# An antibody Fv against a winged helix-turn-helix domain

The target is a winged helix-turn-helix domain-containing protein from Pseudomonadota, possibly a single domain of a longer chain. The site covers one helix, the loop that follows it and the nearby N-terminus.

Target sequence: MPTAEAVLKRAGKPLRVREIVERAVAAGNLESAGSTPENTLSALLQRNISRLGAASKFKKVGPGLYQLRGRD

Starting Fv: VH: QVQLQESGPGLVKPSETLSLTCTVSGYSIGSSVAWGWIRQPPGKGLEWIGSISSDGRTNYNPSLKTRVTISVDTSKNQFSLKLSSVTAADTAVYYCARLSELESWRLGFYSLANDIWGQGTMVTVSS VL: QSALTQPPSASGSPGQSVTISCTGTSSDIGGDDFVSWYQQHPGKAPKLMIYEVSNRYSGVPDRFSGSKSGNTASLTVSGLQAEDEADYYCSSVADTDYDVFGGGTKLTVL

Computed backbone of the complex, before any changes:
């Protein structure tokens, strides 16, 4: 299970992209190697949701705010 | 084992509608993926046409979007392409492909890529 | 009419390394990490080799590697073998909504 999915599952609530990255780094599951990991993760989430629609495991619930899609 | 197979007429007259179907076996078309069409004119490169998610969300190549319709039929495990008002420039091999979530260890997320392709079907536009 | 620029050809002798470039803009390759590479032998469908810039797809030999710097992605084939002779296409995502391909590079093994 990718780190961002695991963070959102464990949180059980919407998180901002910055907090998803912070929790992933704190858990030792994401290296901060890129110059803008928050922007990279935001682009990945938006792309996933745009291409997969309701089939995406993720849902945007506000600006920069994401959660796992419920019982879909 | 997942297989994709294109089907449809190999010859289409100018100004008519090109219509193709991709039949998916070994995998549910309603799963957490998207389905795409890509074409390749003879001796030329790949051109993305568009994609459709299982819930019917479409994304189209802007240069083609006025002529393209992609649809999904979950009951038949198929998705389709219609390209209207064809000309000789639409002569190509047409591929269907699955756009899948692949693990991304570097970014801690899923990446999307076309991991499974059909064998392709040649469509010629000629009088 | 590709949105991404690749050299039309590349070549190397068996055992050498060859690098194929793919140049776009800040709105595709430079803006995110959605670069993929596909191999296509004559008469065959493309096969996914590399995704997300540098991740090898299942079953792809480790002599295939990918990287990115600025608006240019690169595919490197080391230890070149006769079977590597094929066309190679890069792809990326433009404006978040659609895929674009490079024009393709014909790799010849001398």
């Amino acid at each position: 299970m990718p780190t961002a999915e695991a963070v959102l599952k464990r949180a059980g609530k919407p998180l901002r992209v910055r907090e998803i990255v912070e929790r992933a780094v704190a858990a030792g599951n994401l290296e901060s190697a890129g110059s803008t990991p928050e922007n990279t993760l935001s682009a990945l989430l938006q792309r996933n949701i745009s291409r997969l629609g309701a089939a995406s495991k993720f849902k945007k619930v506000g600006p920069g705010l994401y959660q796992l899609r419920g019982r879909d | 084992q997942v297989q994709l197979q294109e089907s449809g007429p190999g010859l289409v007259k100018p100004s008519e509608t090109l219509s193709l179907t991709c039949t998916v076996s070994g995998y549910s078309i309603g799963s957490s993926v998207a389905w795409g069409w890509i074409r390749q004119p003879p001796g030329k490169g790949l051109e993305w046409i568009g994609s459709i998610s299982s819930d019917g969300r479409t994304n189209y190549n802007p240069s083609l979007k006025t002529r393209v319709t992609i649809s999904v039929d979950t009951s038949k495990n198929q998705f389709s392409l219609k390209l209207s008002s064809v000309t000789a420039a639409d002569t190509a091999v047409y591929y269907c492909a699955r756009l899948s979530e692949l693990e991304s260890w570097r970014l801690g997320f899923y990446s999307l890529a076309n991991d499974i392709w059909g064998q392709g079907t040649m469509v010629t536009v000629s009088s | 009419q590709s949105a991404l620029t690749q050299p039309p050809s590349a070549s190397g002798s068996p055992g050498q390394s060859v690098t194929i470039s793919c140049t776009g803009t800040s709105s595709d390759i430079g803006g995110d990490d959605f670069v993929s590479w596909y191999q296509q032998h004559p008469g065959k469908a493309p096969k996914l080799m590399i995704y997300e810039v540098s991740n090898r797809y299942s079953g792809v030999p480790d002599r295939f590697s990918g990287s990115k710097s600025g608006n240019t992605a690169s595919l490197t084939v080391s230890g070149l073998q006769a079977e590597d002779e094929a066309d190679y296409y890069c792809s990326s995502v433009a404006d978040t909504d659609y895929d674009v391909f490079g024009g393709g590079t014909k790799l010849t093994v001398l």

Numbering runs sequentially along each chain, with no antibody scheme applied. Binder residues are marked heavy or light, and all others belong to the target. Every structure and every shift in binding described here is a computed prediction, unchecked by experiment.

At the start, CDR-H3 lies against the helix running from Asn39 to Leu52 and reaches the N-terminus, while CDR-H2 meets the Gly53 and Ala54 loop. The light chain contacts Ala43, Leu44, Arg47 and Arg51. Each step alters the reference, meaning the best design so far, and is compared with it.

## CDR-L3 and CDR-H3 along the helix

Step 1, light Val93Thr, is predicted to improve binding and becomes the reference. The valine in CDR-L3 packs against Arg47. Threonine keeps that packing and adds a hydrogen bond to the arginine, probably because it offers a hydroxyl within nearly the same shape.

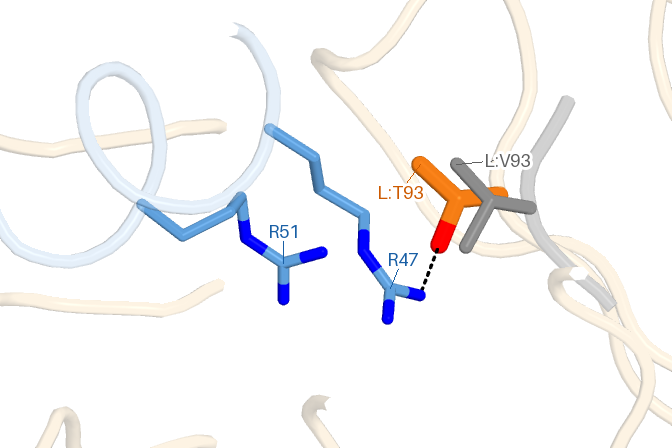
Light Val93Thr beside Arg47 and Arg51, with the old side chain gray, the new one orange and target residues blue. In every panel, a dashed line is a polar contact in that particular model; the discussion ignores those that don't recur across predictions.

In step 2, heavy Leu112Gln ranks worse and is dropped. This CDR-H3 leucine rests against Arg47 and Arg51, and its backbone hydrogen-bonds to Arg47. The variant has no reliable model, but a polar amide may suit the arginines' hydrocarbon stems less well than leucine does.

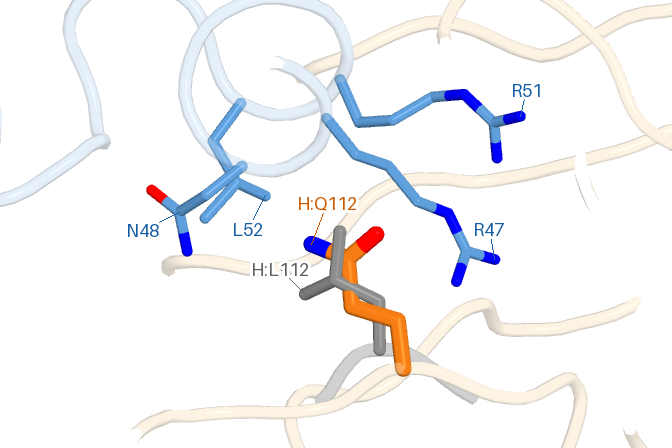
Heavy Leu112Gln with Arg47, Asn48, Arg51 and Leu52.

Step 3 pairs heavy Leu107Pro with heavy Ser111Asn and underperforms heavily in silico, so neither is kept. In the reference, heavy Leu107 touches Leu30, Thr40 and Leu44, whereas heavy Ser111 only grazes Arg47. The variant's placement is uncertain. Proline could remove nonpolar contact and distort CDR-H3, although the asparagine may share the blame.

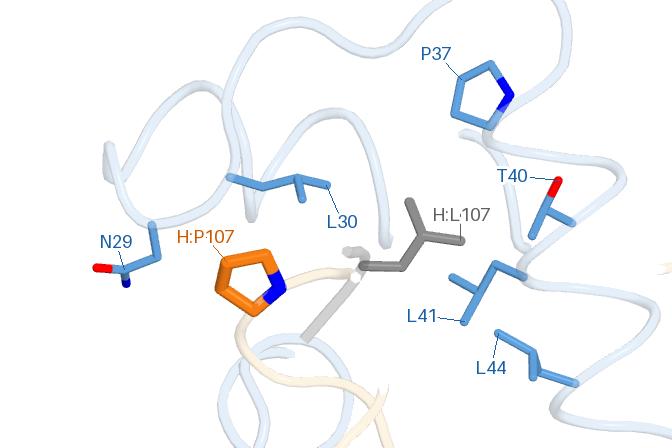
Heavy Leu107Pro, overlaid on the earlier design's pose, near Leu30, Thr40 and Leu44.

With heavy Ser31Pro and heavy Ser111Arg in step 4, the modelled interaction gets weaker and the reference stands. The proline brushes Ala55 from a CDR-H1 position that had no steady contact, the arginine reaches Leu44, and heavy Ser32 gains a backbone hydrogen bond with Ala55. However, heavy Asn59 loses its packing on Arg51, and heavy Gly108 its backbone bond with Ala4. Those losses may outweigh the gains, but cannot be assigned to either change.

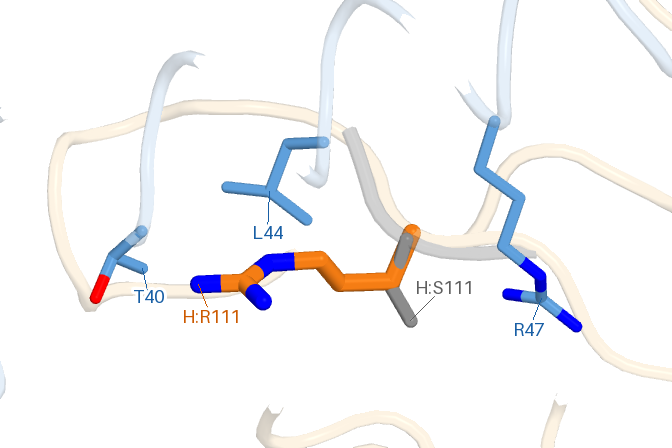
Heavy Ser111Arg near Thr40, Leu44 and Arg47.

## CDR-H2 and the light-chain loops

Step 5, heavy Asp55Phe with light Thr93Gln, is inferior by the score and is set aside. The CDR-H2 aspartate hydrogen-bonds to the backbone of Ala54, which a phenylalanine side chain cannot do. Glutamine is longer than the threonine that fits against Arg47. Either could matter, and no dependable structure emerges to distinguish them.

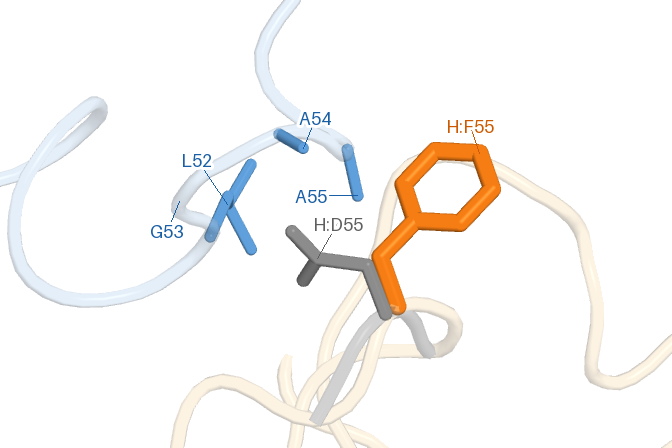
Heavy Asp55Phe beside Leu52, Gly53, Ala54 and Ala55.

Light Asp32Tyr, step 6, ranks level with the reference and is not adopted. The CDR-L1 aspartate hardly reaches Ala43, while the tyrosine packs against it. That added contact brings no evident benefit here.

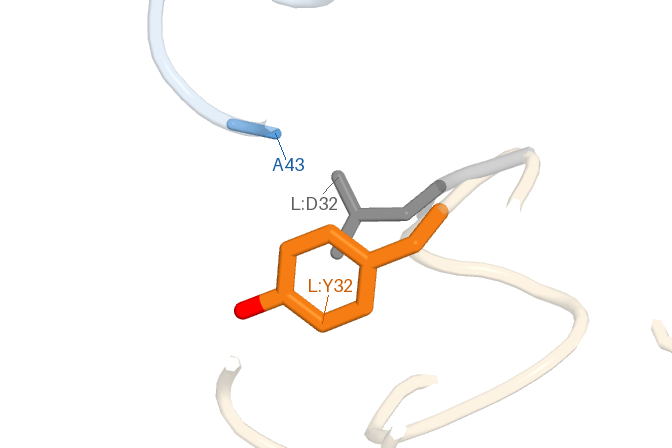
Light Asp32Tyr next to Ala43.

Step 7 makes heavy Asn59Ala, which is predicted to impair binding and is discarded. In CDR-H2, the asparagine hydrogen-bonds to Ser50 and packs against Arg51. Alanine loses the bond and scarcely meets the arginine, suggesting that both reach and polarity are useful here. The backbone bond from heavy Gly108 to Ala4 also disappears.

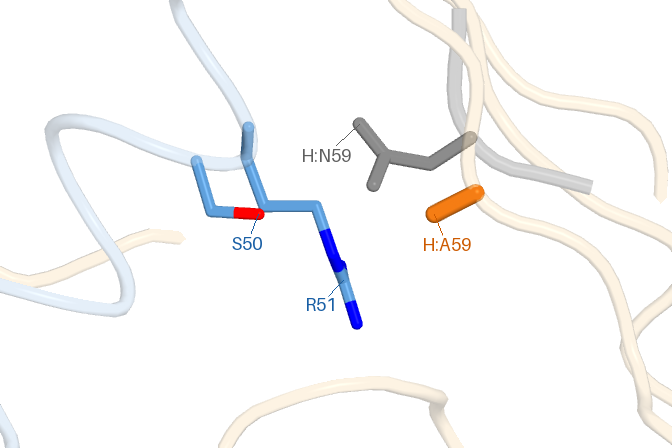
Heavy Asn59Ala with Ser50 and Arg51.

Heavy Ser53Thr and heavy Gly108Tyr together rank far worse in step 8, leaving the reference in place. The serine packs on Leu52, and the glycine makes backbone-to-backbone hydrogen bonds with Thr3 and Ala4. The variant cannot be placed with confidence. So close an approach may leave no room for a tyrosine ring, though the threonine's extra methyl is not tested separately.

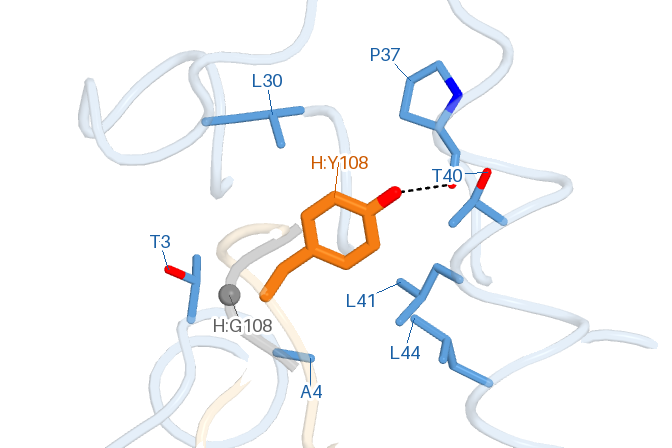
Heavy Gly108Tyr among Thr3, Ala4, Leu30, Thr40 and Leu44.

## Around Ser50 and Arg51

In step 9, light Asp97Pro makes the modelled interaction much weaker and is rejected. The aspartate hydrogen-bonds to Ser50. Proline has no polar side chain and restricts the backbone, so it may both remove that bond and reshape CDR-L3. Its actual contacts remain unresolved.

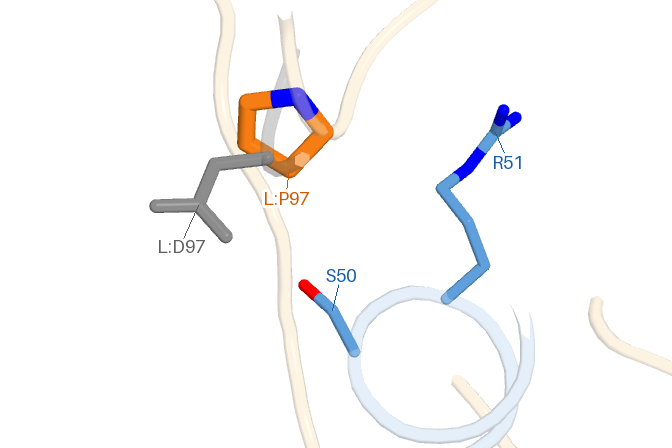
Light Asp97Pro beside Ser50 and Arg51.

Step 10, heavy Leu112Lys, is far inferior by the score and is also left behind. No trustworthy pose results, but the change would put a positive charge where leucine lies against Arg47 and Arg51. Loss of nonpolar fit could explain both this result and the glutamine's, with repulsion adding to lysine's larger penalty.

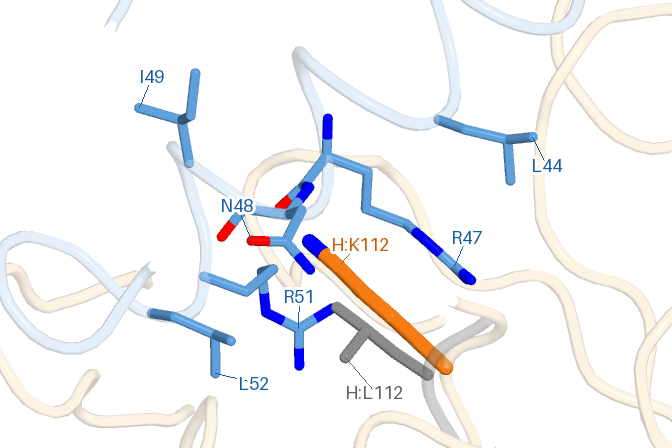
Heavy Leu112Lys, overlaid on the earlier design's pose, near Arg47, Asn48, Arg51 and Leu52.

Light Asp97Asn in step 11 leaves predicted binding about the same, and the aspartate stays. Asparagine preserves the hydrogen bond to Ser50 and adds one from its backbone to Arg51. Heavy Asp55 also gains packing on Gly53, and heavy Asn59 a bond to the Ser50 backbone. Taken with the proline result, this suggests that hydrogen bonding or backbone freedom matters more here than charge.

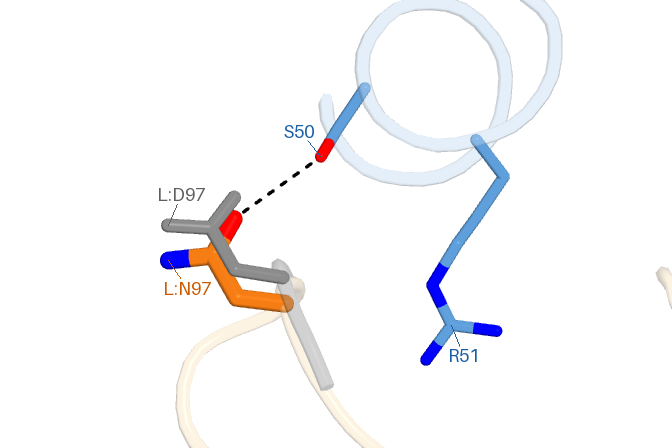
Light Asp97Asn with Ser50 and Arg51.

## CDR-L1 at the start of the helix

Step 12, light Asp32Leu, performs on a par with the reference in silico and is not retained. Like aspartate, leucine only skims Ala43. Heavy Asp55 picks up Gly53, while heavy Gly108 loses its bond with Ala4 and heavy Tyr110 its packing on Phe58. Changed alone, light position 32 seems tolerant of quite different side chains.

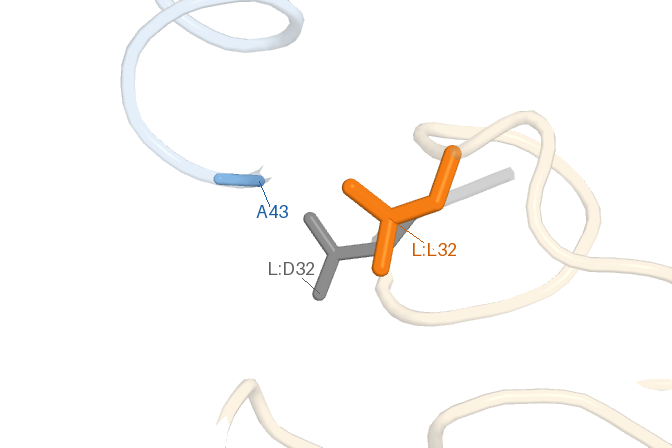
Light Asp32Leu next to Ala43.

Step 13 combines light Asp32Tyr with light Phe34Ile, outperforms the reference by a wide margin in silico, and replaces it. The tyrosine now packs on Thr40 as well as Ala43. Isoleucine keeps the phenylalanine's contacts with Ala43 and Leu44 but gives up Arg47. New hydrogen bonds run from the backbone of light Asp33 to Thr40 and from that of light Thr96 to Arg51.

Meanwhile, the heavy Glu101 salt bridge with Lys57, the heavy Phe109 packing on Asn48 and the light Thr93 bond to Arg47 are lost. Since tyrosine alone is neutral, the gain appears to need isoleucine, either by itself or in combination. The smaller side chain may let the light-chain loops settle closer to the helix.

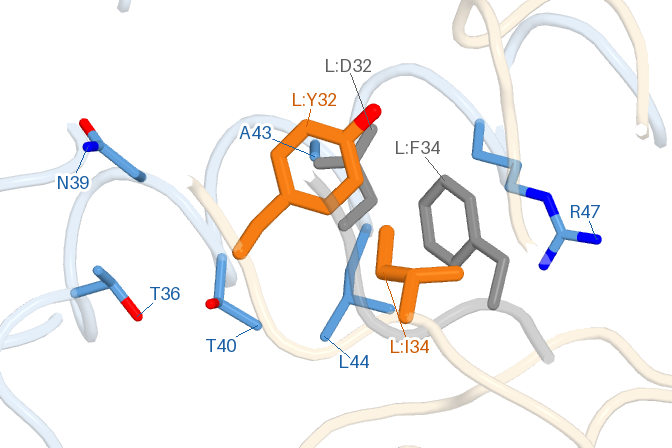
Light Phe34Ile and light Asp32Tyr with Thr40, Ala43, Leu44 and Arg47.

## The loop after the helix

Heavy Ser32Asn with light Asn55Asp, step 14, is superior by the score and becomes the reference. The CDR-H1 serine lightly touches Leu52 and Ala55, whereas the longer asparagine packs on Ala55. Light position 55, in CDR-L2, has no steady target contact in either form.

CDR-H3 contacts shift too: heavy Leu107 trades Pro37 and Leu41 for Leu44, heavy Tyr110 gains Lys57, heavy Leu112 gains Leu52, and heavy Phe109 loses Ala4. Closer packing or the added negative charge near a basic target could help, but neither change is isolated.

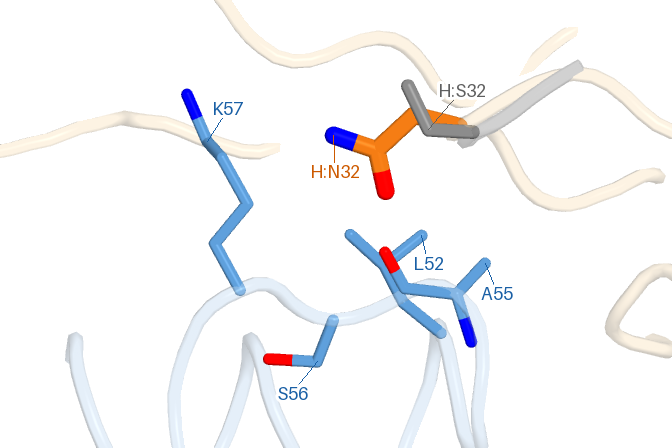
Heavy Ser32Asn near Leu52, Ala55, Ser56 and Lys57.

Step 15, heavy Asp55Ser, ranks about equal and is not carried forward. Serine keeps the packing and backbone hydrogen bond at Ala54 and also bonds to the Leu52 backbone. Heavy Ser53 bonds to that backbone as well, and the light Tyr98 backbone bonds to Arg51, while heavy Leu112 loses Leu52. A small polar group seems sufficient here, charged or not.

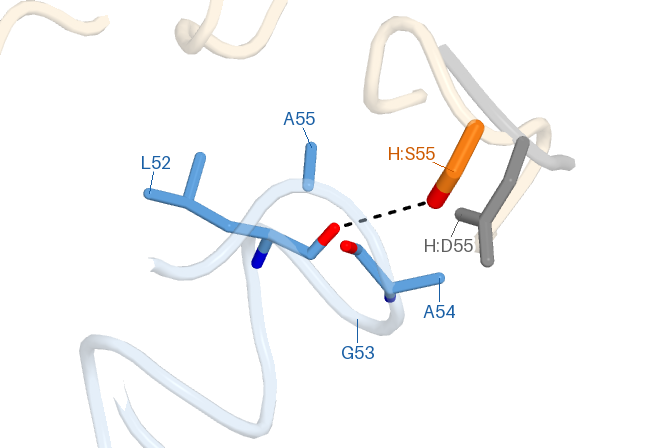
Heavy Asp55Ser with Leu52, Gly53, Ala54 and Ala55.

## The resulting interface

The best design is that of step 14, carrying heavy Ser32Asn and light Asp32Tyr, Phe34Ile, Asn55Asp and Val93Thr. It ranks far better than the start, and its interface is predicted with confidence.

Final Fv: VH: QVQLQESGPGLVKPSETLSLTCTVSGYSIGSNVAWGWIRQPPGKGLEWIGSISSDGRTNYNPSLKTRVTISVDTSKNQFSLKLSSVTAADTAVYYCARLSELESWRLGFYSLANDIWGQGTMVTVSS VL: QSALTQPPSASGSPGQSVTISCTGTSSDIGGYDIVSWYQQHPGKAPKLMIYEVSDRYSGVPDRFSGSKSGNTASLTVSGLQAEDEADYYCSSTADTDYDVFGGGTKLTVL

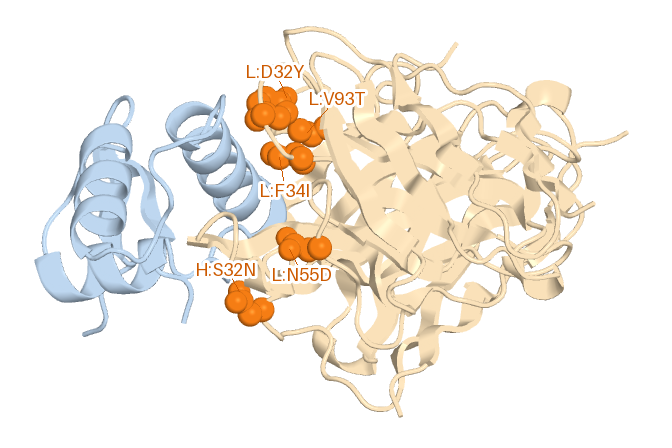
The final complex, with the target pale blue, the binder pale orange and side chains that differ from the start shown as orange spheres.

The predictions favor nonpolar contact along the helix: leucine at heavy 112 against Arg47 and Arg51, and tyrosine at light 32 paired with isoleucine at light 34 over Thr40, Ala43 and Leu44. Heavy Phe109 covers Leu41, Leu44, Leu45 and Phe58, heavy Tyr110 spans Pro2, Glu5 and Lys57, and light Asp99 forms salt bridges with both arginines. These three are never varied, so their importance is inferred from structure alone.

Around that core, the models favor compact polar side chains: asparagine at heavy 59 and aspartate or asparagine at light 97 for Ser50, and aspartate or serine at heavy 55 for the Ala54 backbone. Threonine at light 93 helps when introduced, although its Arg47 bond does not persist.

The predictions argue against glutamine or lysine at heavy 112, alanine at heavy 59 and proline at light 97. Proline at heavy 107, aromatic rings at heavy 55 or 108, and larger residues at heavy 111 also look risky, though that evidence comes only from paired changes.